The target was D,D-heptose 1,7-bisphosphate phosphatase, a bacterial enzyme of heptose biosynthesis. The site was formed mostly by loops and combined an aromatic patch with a basic cluster and several acidic side chains.

Target sequence: MPNNRFGNTMKKAVFFDRDGVLNHDSGYVYKIEDFKWIKGAKEAIKLFNDRDYLVFVVTNQSGIARGFYTEHELKSLHAYMQQELKSANAHIDEFVYCPHHPEATVAEFKQNCQCRKPQPGMLTYLLKKWKLNPQNCILIGDKKRDLDAAENAEIKGYLFNAITENYEQKQEIETDLCAFVKSKVFNQD

Starting minibinder, 67 residues: VSAFERLTRRERRQIAELEDFAELQLEAEGVSEEHRGELRAMAEALGTAAPALIAEFSRRYDEILRR

Here is the predicted structure of the unmutated complex.
Amino acid sequence: MPNNRFGNTMKKAVFFDRDGVLNHDSGYVYKIEDFKWIKGAKEAIKLFNDRDYLVFVVTNQSGIARGFYTEHELKSLHAYMQQELKSANAHIDEFVYCPHHPEATVAEFKQNCQCRKPQPGMLTYLLKKWKLNPQNCILIGDKKRDLDAAENAEIKGYLFNAITENYEQKQEIETDLCAFVKSKVFNQD
Amino acid sequence: VSAFERLTRRERRQIAELEDFAELQLEAEGVSEEHRGELRAMAEALGTAAPALIAEFSRRYDEILRR
């Protein structure tokens, strides 16, 4: 059955998880003062911008469901991220978040939704809105639920671990996200 | 100032990790209905942002894993 739901077959997109991929995950990050970019994150976004990818953030934000912070506070953090990217001649085309949790304290957000990863709803929403073919898209996440959400949306997923341990030296090693993208996504060095 | 805002950065991270663990276990096969009930109750209680729950829930999660 031919159908126009394929979207623009030439458009490319990357879907980033936020916590643990773009910023260090210090737990329920919603304040600018707690926000710290992952090494190479802004450069990775610019690299995708320069290669004509649409760039999206798709993030589970159960802190809203639990009443720890509000949608307004989260949007303020995302506006700060965009301003920081503008200074680096980079941008994110859209931020999407899931404010829900089945065990929410805030009744408005208590539900089993289709958007909370590993459900693919944030990805399928953006695919439809931007008329994208999943075969031209990738996701970069740091957790199984991110890769499962990508698989459920038929998008290729990459697992990124910003912090790894060197057990012989008992120290943590930071991985540069831009270097990861060049090596794993674009097969460059 | 809410109870959550009074938490240290480390305590916020520990609560987030406990939430993630509970979610992974609730999605796993082979978890008994009794353990599912405990996991849901603990996940809901994490919304109180009480630091005393961190040690207690970490111990309870370890007990669930030893089954």
């Amino acid at each position: 059955m031919p159908n126009n739901r394929f979207g623009n077959t030439m458009k490319k997109a990357v879907f980033f998880d936020r916590d643990g991929v773009l910023n260090h995950d210090s737990g329920y990050v919603y304040k600018i003062e707690d926000f710290k970019w992952i090494k190479g994150a802004k450069e990775a976004i610019k690299l995708f911008n320069d290669r004509d990818y649409l760039v999206f953030v798709v993030t589970n934000q159960s802190g809203i469901a639990r009443g720890f912070y509000t949608e307004h506070e989260l949007k303020s953090l995302h506006a700060y991220m965009q301003q920081e990217l503008k200074s680096a001649n980079a941008h994110i085309d859209e931020f999407v978040y899931c404010p829900h949790h089945p065990e929410a304290t805030v009744a408005e957000f208590k539900q089993n939704c289709q958007c909370r990863k590993p459900q693919p709803g944030m990805l399928t929403y953006l695919l439809k809105k931007w008329k994208l073919n999943p075969q031209n898209c990738i996701l970069i996440g740091d957790k199984k639920r991110d890769l499962d959400a990508a698989e459920n949306a038929e998008i290729k997923g990459y697992l990124f671990n910003a912090i790894t341990e060197n057990y012989e030296q008992k120290q943590e090693i930071e991985t540069d996200l831009c270097a990861f993208v060049k090596s794993k996504v674009f097969n460059q060095d | 100032v809410s109870a959550f805002e009074r938490l240290t950065r480390r305590e916020r991270r520990q609560i987030a990790e406990l939430e993630d663990f509970a979610e992974l276990q609730l999605e796993a096969e082979g978890v008994s209905e009794e353990h599912r009930g405990e996991l849901r109750a603990m996940a809901e209680a994490l919304g109180t942002a009480a630091p005393a729950l961190i040690a207690e829930f970490s111990r309870r999660y370890d007990e669930i894993l030893r089954r």

All structures and binding outcomes were computational, predicted rather than measured. In the starting model, the binder's first helix ran past target Asp34, across Tyr28 and on to Arg66, Arg116 and Arg145, while its second helix lay beside target Arg66 and Glu103. Each candidate was made from, and compared with, the current lead, initially the starting design.

Candidate 1 changed binder isoleucine 15 to leucine, at a first-helix position that rested against target Tyr28. The calculation favored the substitution, and it was carried forward. Leu15 kept that contact and also reached target Phe68, suggesting that a side chain branched farther from the backbone fitted the aromatic patch better.

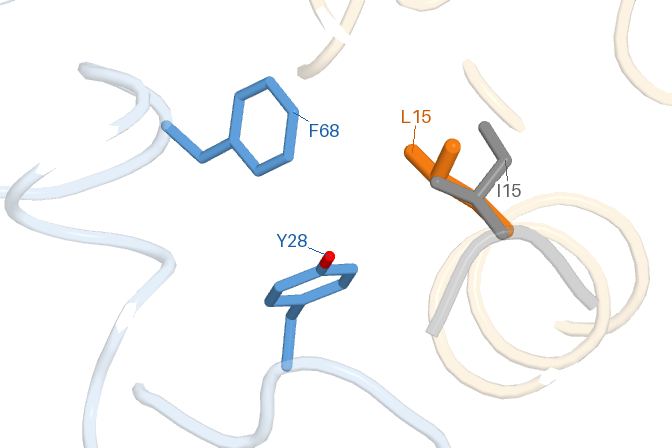
Isoleucine 15 to leucine is shown with target Tyr28 and Phe68, with the old side chain in gray, the new one in orange and target residues in blue. These views use one predicted model apiece and draw its polar contacts as dashes; the text counts only contacts that most of the models share.

Candidate 2 combined arginine 9 to asparagine with glycine 47 to glutamine. Arg9, in the first helix, had formed a salt bridge with target Asp34, and Gly47, in the second, had grazed target Arg66 and Phe68. The pair was strongly disfavored. The binder could not be placed reliably, so no new contacts could be assigned. Loss of the salt bridge or crowding by glutamine may have been responsible.

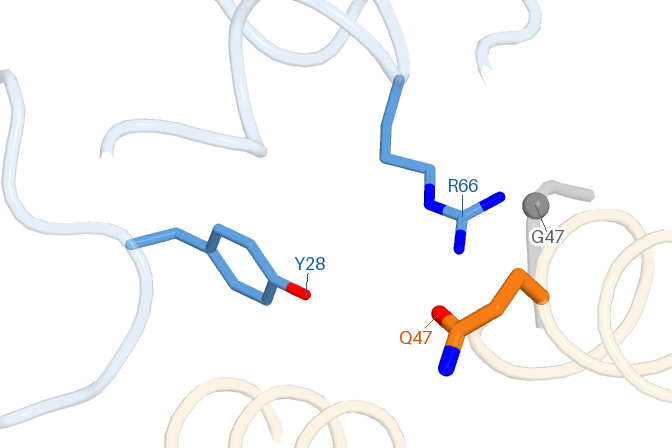
Glycine 47 to glutamine is shown with target Tyr28 and Arg66.

Candidate 3 changed glutamate 23 to aspartate and leucine 24 to glutamate, both in the first helix. Glu23 had paired with target Arg116, whereas Leu24 had no consistent partner. This candidate was favored and became the current lead. Asp23 kept the salt bridge and added a hydrogen bond to target His101, and Glu24 paired with target Arg145. Elsewhere, binder Arg12 settled against target Gly27 and Tyr28, and binder Glu27 paired with target Arg116. The carboxylates probably matched the basic cluster better, although neither substitution was tested alone.

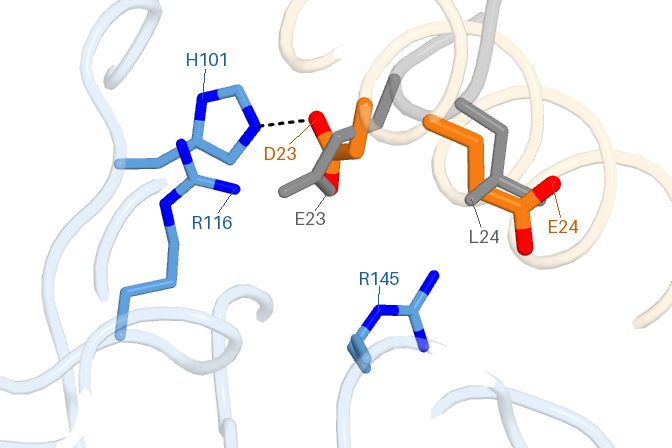
Glutamate 23 to aspartate and leucine 24 to glutamate are shown with target His101, Arg116 and Arg145.

Candidate 4 carried glutamate 44 to alanine and tyrosine 61 to arginine. Glu44, in the second helix, had sat near the similarly charged target Glu103, and Tyr61, in the third, had made no lasting target contact. The calculation favored the pair, and both were retained. Ala44 lay against target Glu103, while Arg61 remained off the interface. Binder Asp20 gained a salt bridge to target Lys143, and binder Glu27 lost its bridge to Arg116. Relief of charge repulsion was a plausible explanation, but a contribution from Arg61 could not be excluded.

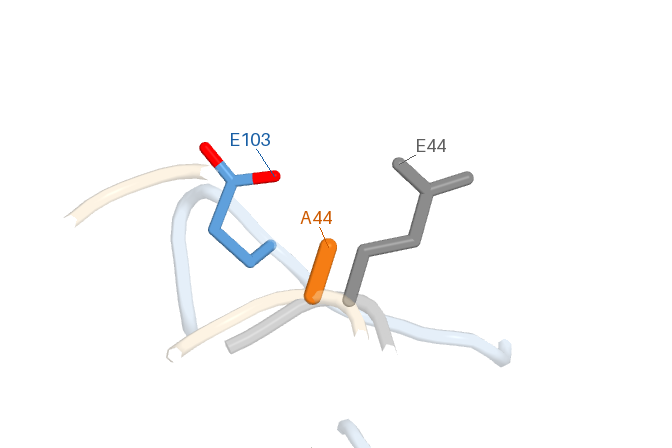
Glutamate 44 to alanine is shown with target Glu103.

Candidate 5 changed alanine 43 to arginine and leucine 46 to methionine in the second helix. Ala43 had made a backbone hydrogen bond to target Arg66 and touched Glu103, while Leu46 had only brushed target Arg66 and Phe68. The combination was heavily disfavored. Arg43 kept the hydrogen bond, contacted target His101 and paired with Glu103, but also approached target Arg116. Met46 leaned on target Arg66, and binder Asp23 lost its hydrogen bond to His101. A bulky cation beside the basic cluster may have cost more than the new salt bridge returned.

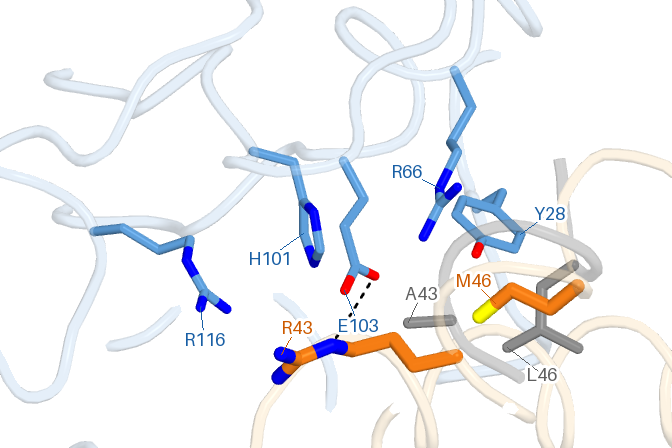
Alanine 43 to arginine and leucine 46 to methionine are shown with target Tyr28, Arg66, His101, Glu103 and Arg116.

Candidate 6 joined phenylalanine 4 to methionine with arginine 9 to histidine. Phe4, in the loop before the first helix, had nestled against target Tyr28, Tyr30 and Phe68, and Arg9 had paired with target Asp34. The calculation disfavored this candidate. Met4 no longer reached Tyr30, and His9 gave up the salt bridge for a marginal contact with target Ser26. Reduced aromatic packing, the missing charge, or both could have accounted for the result.

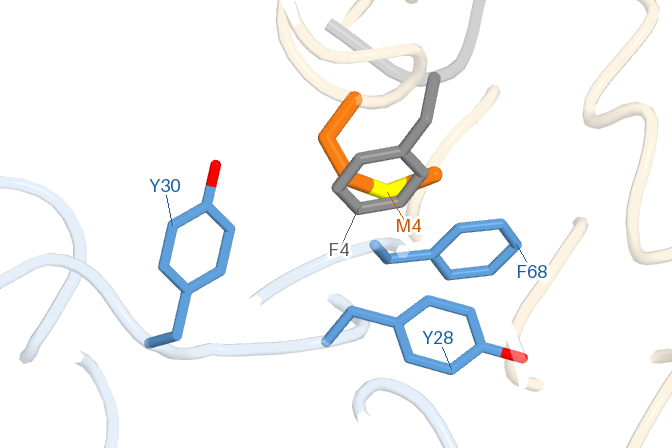
Phenylalanine 4 to methionine is shown with target Tyr28, Tyr30 and Phe68.

Candidate 7 changed arginine 12 to histidine and aspartate 20 to tyrosine in the first helix. Arg12 had lain across target Gly27 and Tyr28 and paired with Asp34. Asp20 had bridged target Lys143 and Arg145, while sitting close to the target's acidic Asp25. These substitutions were strongly disfavored, and no dependable model of the complex emerged. Salt bridges at separate parts of the site were presumably lost together, and the larger tyrosine may also have fitted poorly.

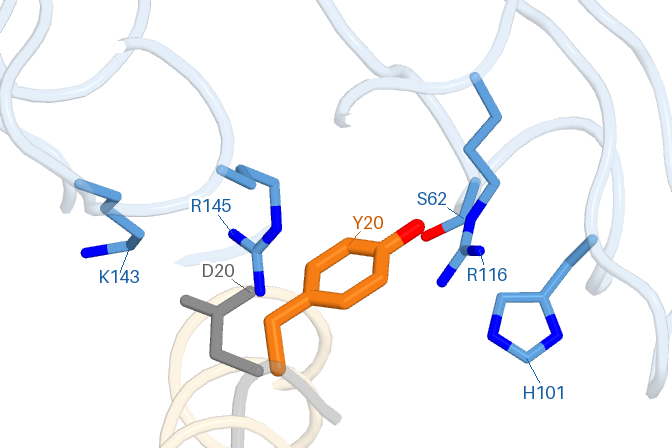
Aspartate 20 to tyrosine is overlaid on the current lead's pose, with target Ser62, His101, Arg116, Lys143 and Arg145.

Candidate 8 carried alanine 43 to arginine alone, replacing the small residue next to target Arg66 and Glu103. It was disfavored by a wide margin. Arg43 again contacted target His101 and paired with Glu103, but the backbone hydrogen bond to Arg66 was absent. Arginine thus incurred a large penalty without Met46. Here, as in candidate 5, binder Arg12 lost contact with target Tyr28, suggesting that the long side chain at position 43 disturbed how the binder sat.

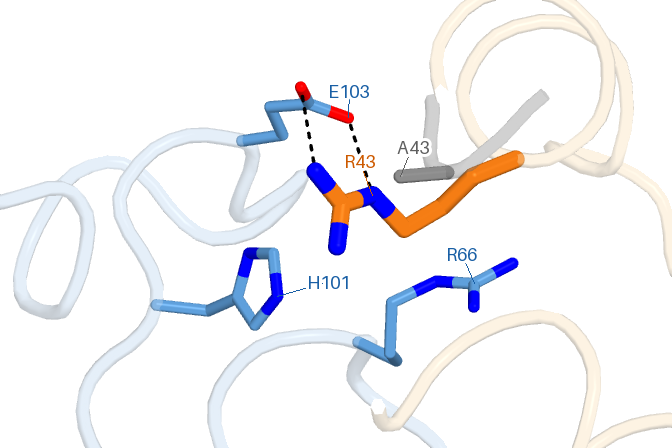
Alanine 43 to arginine is shown with target Arg66, His101 and Glu103.

Candidate 9 combined phenylalanine 4 to leucine with aspartate 23 to asparagine. Phe4 had covered target Tyr28, Tyr30 and Phe68, and Asp23 had engaged target His101 and Arg116. The calculation strongly disfavored the pair and left the binder's position uncertain. Although seemingly conservative, the substitutions removed an aromatic ring and a negative charge, either of which might have helped to hold the binder in place.

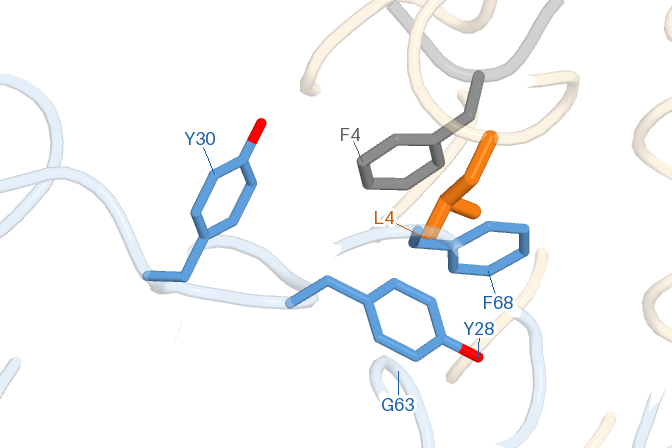
Phenylalanine 4 to leucine is overlaid on the current lead's pose, with target Tyr28, Tyr30, Gly63 and Phe68.

Candidate 10 changed leucine 15 to methionine, where the binder met target Tyr28 and Phe68. This substitution was disfavored. Met15 touched the same rings, but binder Arg12 drew away from target Gly27 and Tyr28, and binder Ala49 from Phe68. Together with the isoleucine comparison, this suggested that leucine's shape mattered beyond its hydrophobicity.

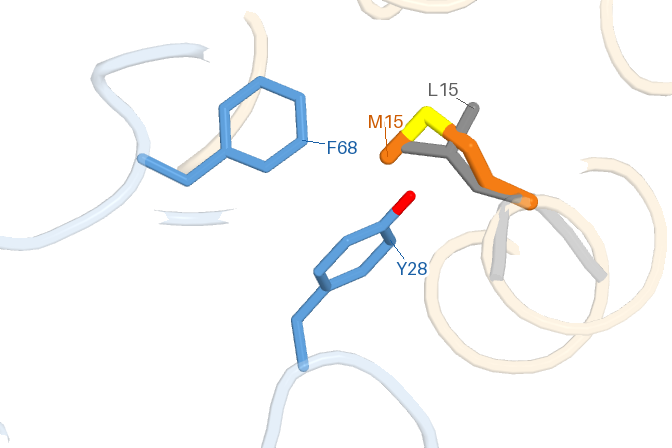
Leucine 15 to methionine is shown with target Tyr28 and Phe68.

Candidate 11 paired leucine 15 to methionine with leucine 46 to tryptophan. Leu15 had rested on target Tyr28 and Phe68, and Leu46 had lightly touched target Arg66 and Phe68. The calculation disfavored the combination. Trp46 hydrogen-bonded to target Tyr28 and lay against Arg66, but Met15 now only skimmed the aromatic patch. The added contacts apparently did not make up for the looser packing nearby.

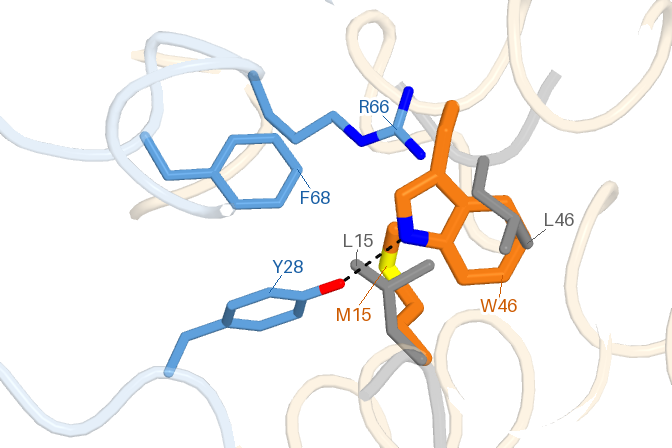
Leucine 46 to tryptophan and leucine 15 to methionine are shown with target Tyr28, Arg66 and Phe68.

Candidate 12 changed glutamate 19 to isoleucine. From the middle of the first helix, Glu19 had hydrogen-bonded to target Tyr28 and Ser62 and formed a salt bridge with Arg66. Isoleucine was strongly disfavored, and the complex had no well-defined arrangement. A nonpolar side chain could supply none of these interactions and probably left polar target groups without a partner.

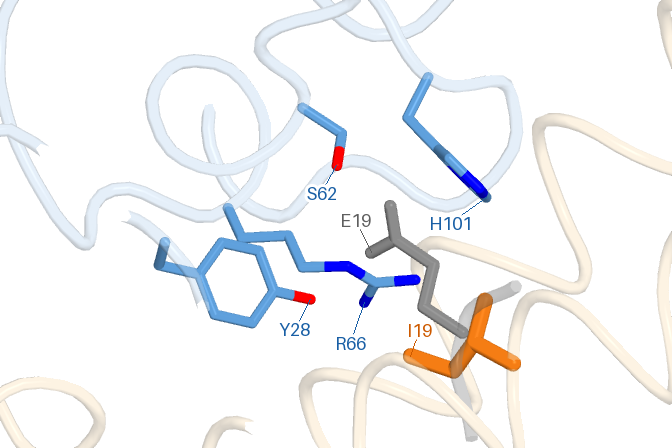
Glutamate 19 to isoleucine is overlaid on the current lead's pose, with target Tyr28, Ser62, Arg66 and His101.

Candidate 13 changed arginine 12 to serine, at the position contacting target Gly27, Tyr28 and Asp34. The calculation heavily disfavored it and gave no trustworthy placement of the binder. Serine, short and neutral, presumably could neither span the target loop nor replace the salt bridge, a reading consistent with the candidate that carried histidine here.

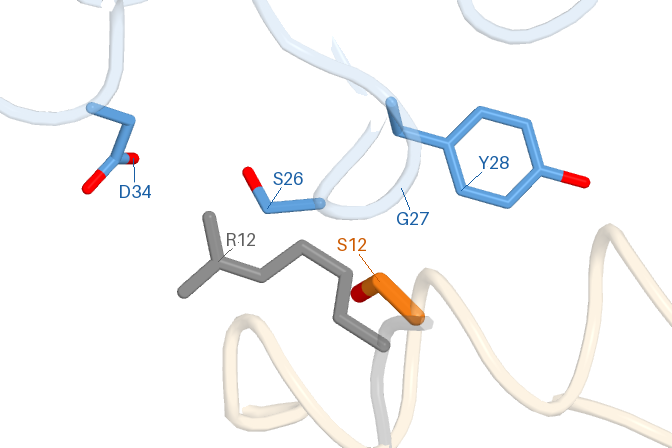
Arginine 12 to serine is overlaid on the current lead's pose, with target Ser26, Gly27, Tyr28 and Asp34.

Candidate 14 carried alanine 16 to serine and alanine 49 to leucine. Ala16, in the first helix, had sat against target Gly27 and Tyr28, and Ala49, in a loop, against target Phe68. The pair was disfavored. Ser16 retained only Tyr28, Leu49 found no additional partner, and binder Arg12 lost its packing against the target loop. These close-fitting positions may have had little tolerance for added polarity or bulk, though the two effects were not separated.

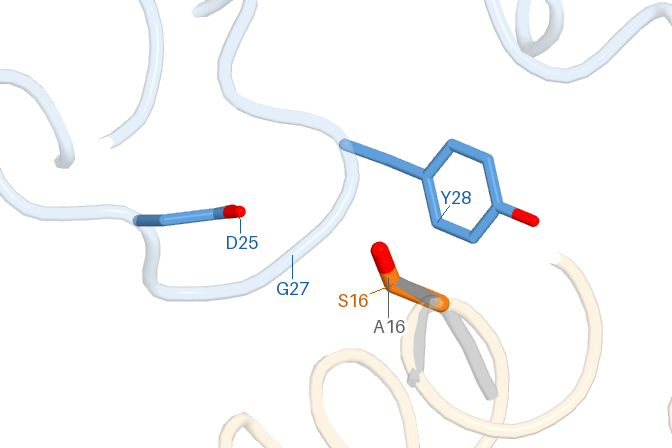
Alanine 16 to serine is shown with target Asp25, Gly27 and Tyr28.

Candidate 15 changed glutamate 19 to arginine and aspartate 23 to serine. Glu19 had engaged target Tyr28, Ser62 and Arg66, and Asp23 had engaged target His101 and Arg116. The calculation disfavored this candidate. Arg19 simply lay against Tyr28, and Ser23 made a hydrogen bond to Arg116 in place of the salt bridge. Poorer charge complementarity was the likely cause, but the contacts did not explain why the penalty was smaller than with Ile19.

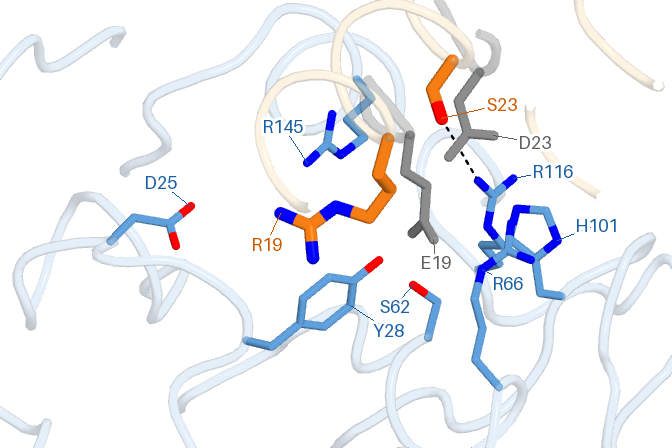
Glutamate 19 to arginine and aspartate 23 to serine are shown with target Asp25, Tyr28, Ser62, Arg66, His101, Arg116 and Arg145.

The best design overall was candidate 4, which differed from the start by Leu15, Asp23, Glu24, Ala44 and Arg61. It was strongly favored over the starting design, and its interface was predicted with confidence.

Final sequence: VSAFERLTRRERRQLAELEDFADEQLEAEGVSEEHRGELRAMAAALGTAAPALIAEFSRRRDEILRR

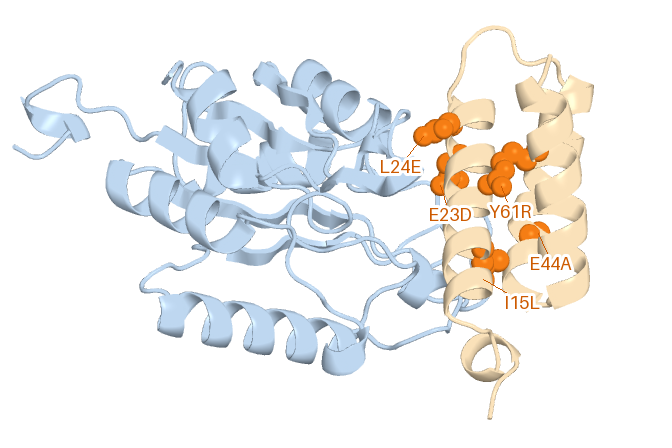
The final complex is shown with the target in pale blue, the binder in pale orange and the side chains that differ from the start as orange spheres.

Taken together, the predictions favored a binder that covered the target's aromatic patch and matched the charges on either side. At target Tyr28, Tyr30 and Phe68, they preferred a phenylalanine ring at binder position 4 and leucine at 15, with alanines at 16 and 49. Toward target Asp34, they preferred arginines at binder positions 9 and 12. Toward target Arg66, Arg116, Lys143 and Arg145, they preferred an acidic face made of binder Glu19, Asp20, Asp23 and Glu24. Beside target Glu103, they preferred small neutral residues at binder positions 43 and 44.

Single substitutions supported the preferences at positions 12, 15, 19 and 43, whereas the others rested on paired changes. The calculations argued against shortening Arg12, making position 19 nonpolar or placing arginine at 43, and less directly against removing charge from the acidic face or placing an acid at 44. Extra contacts from larger side chains were not favored where the existing packing loosened around them.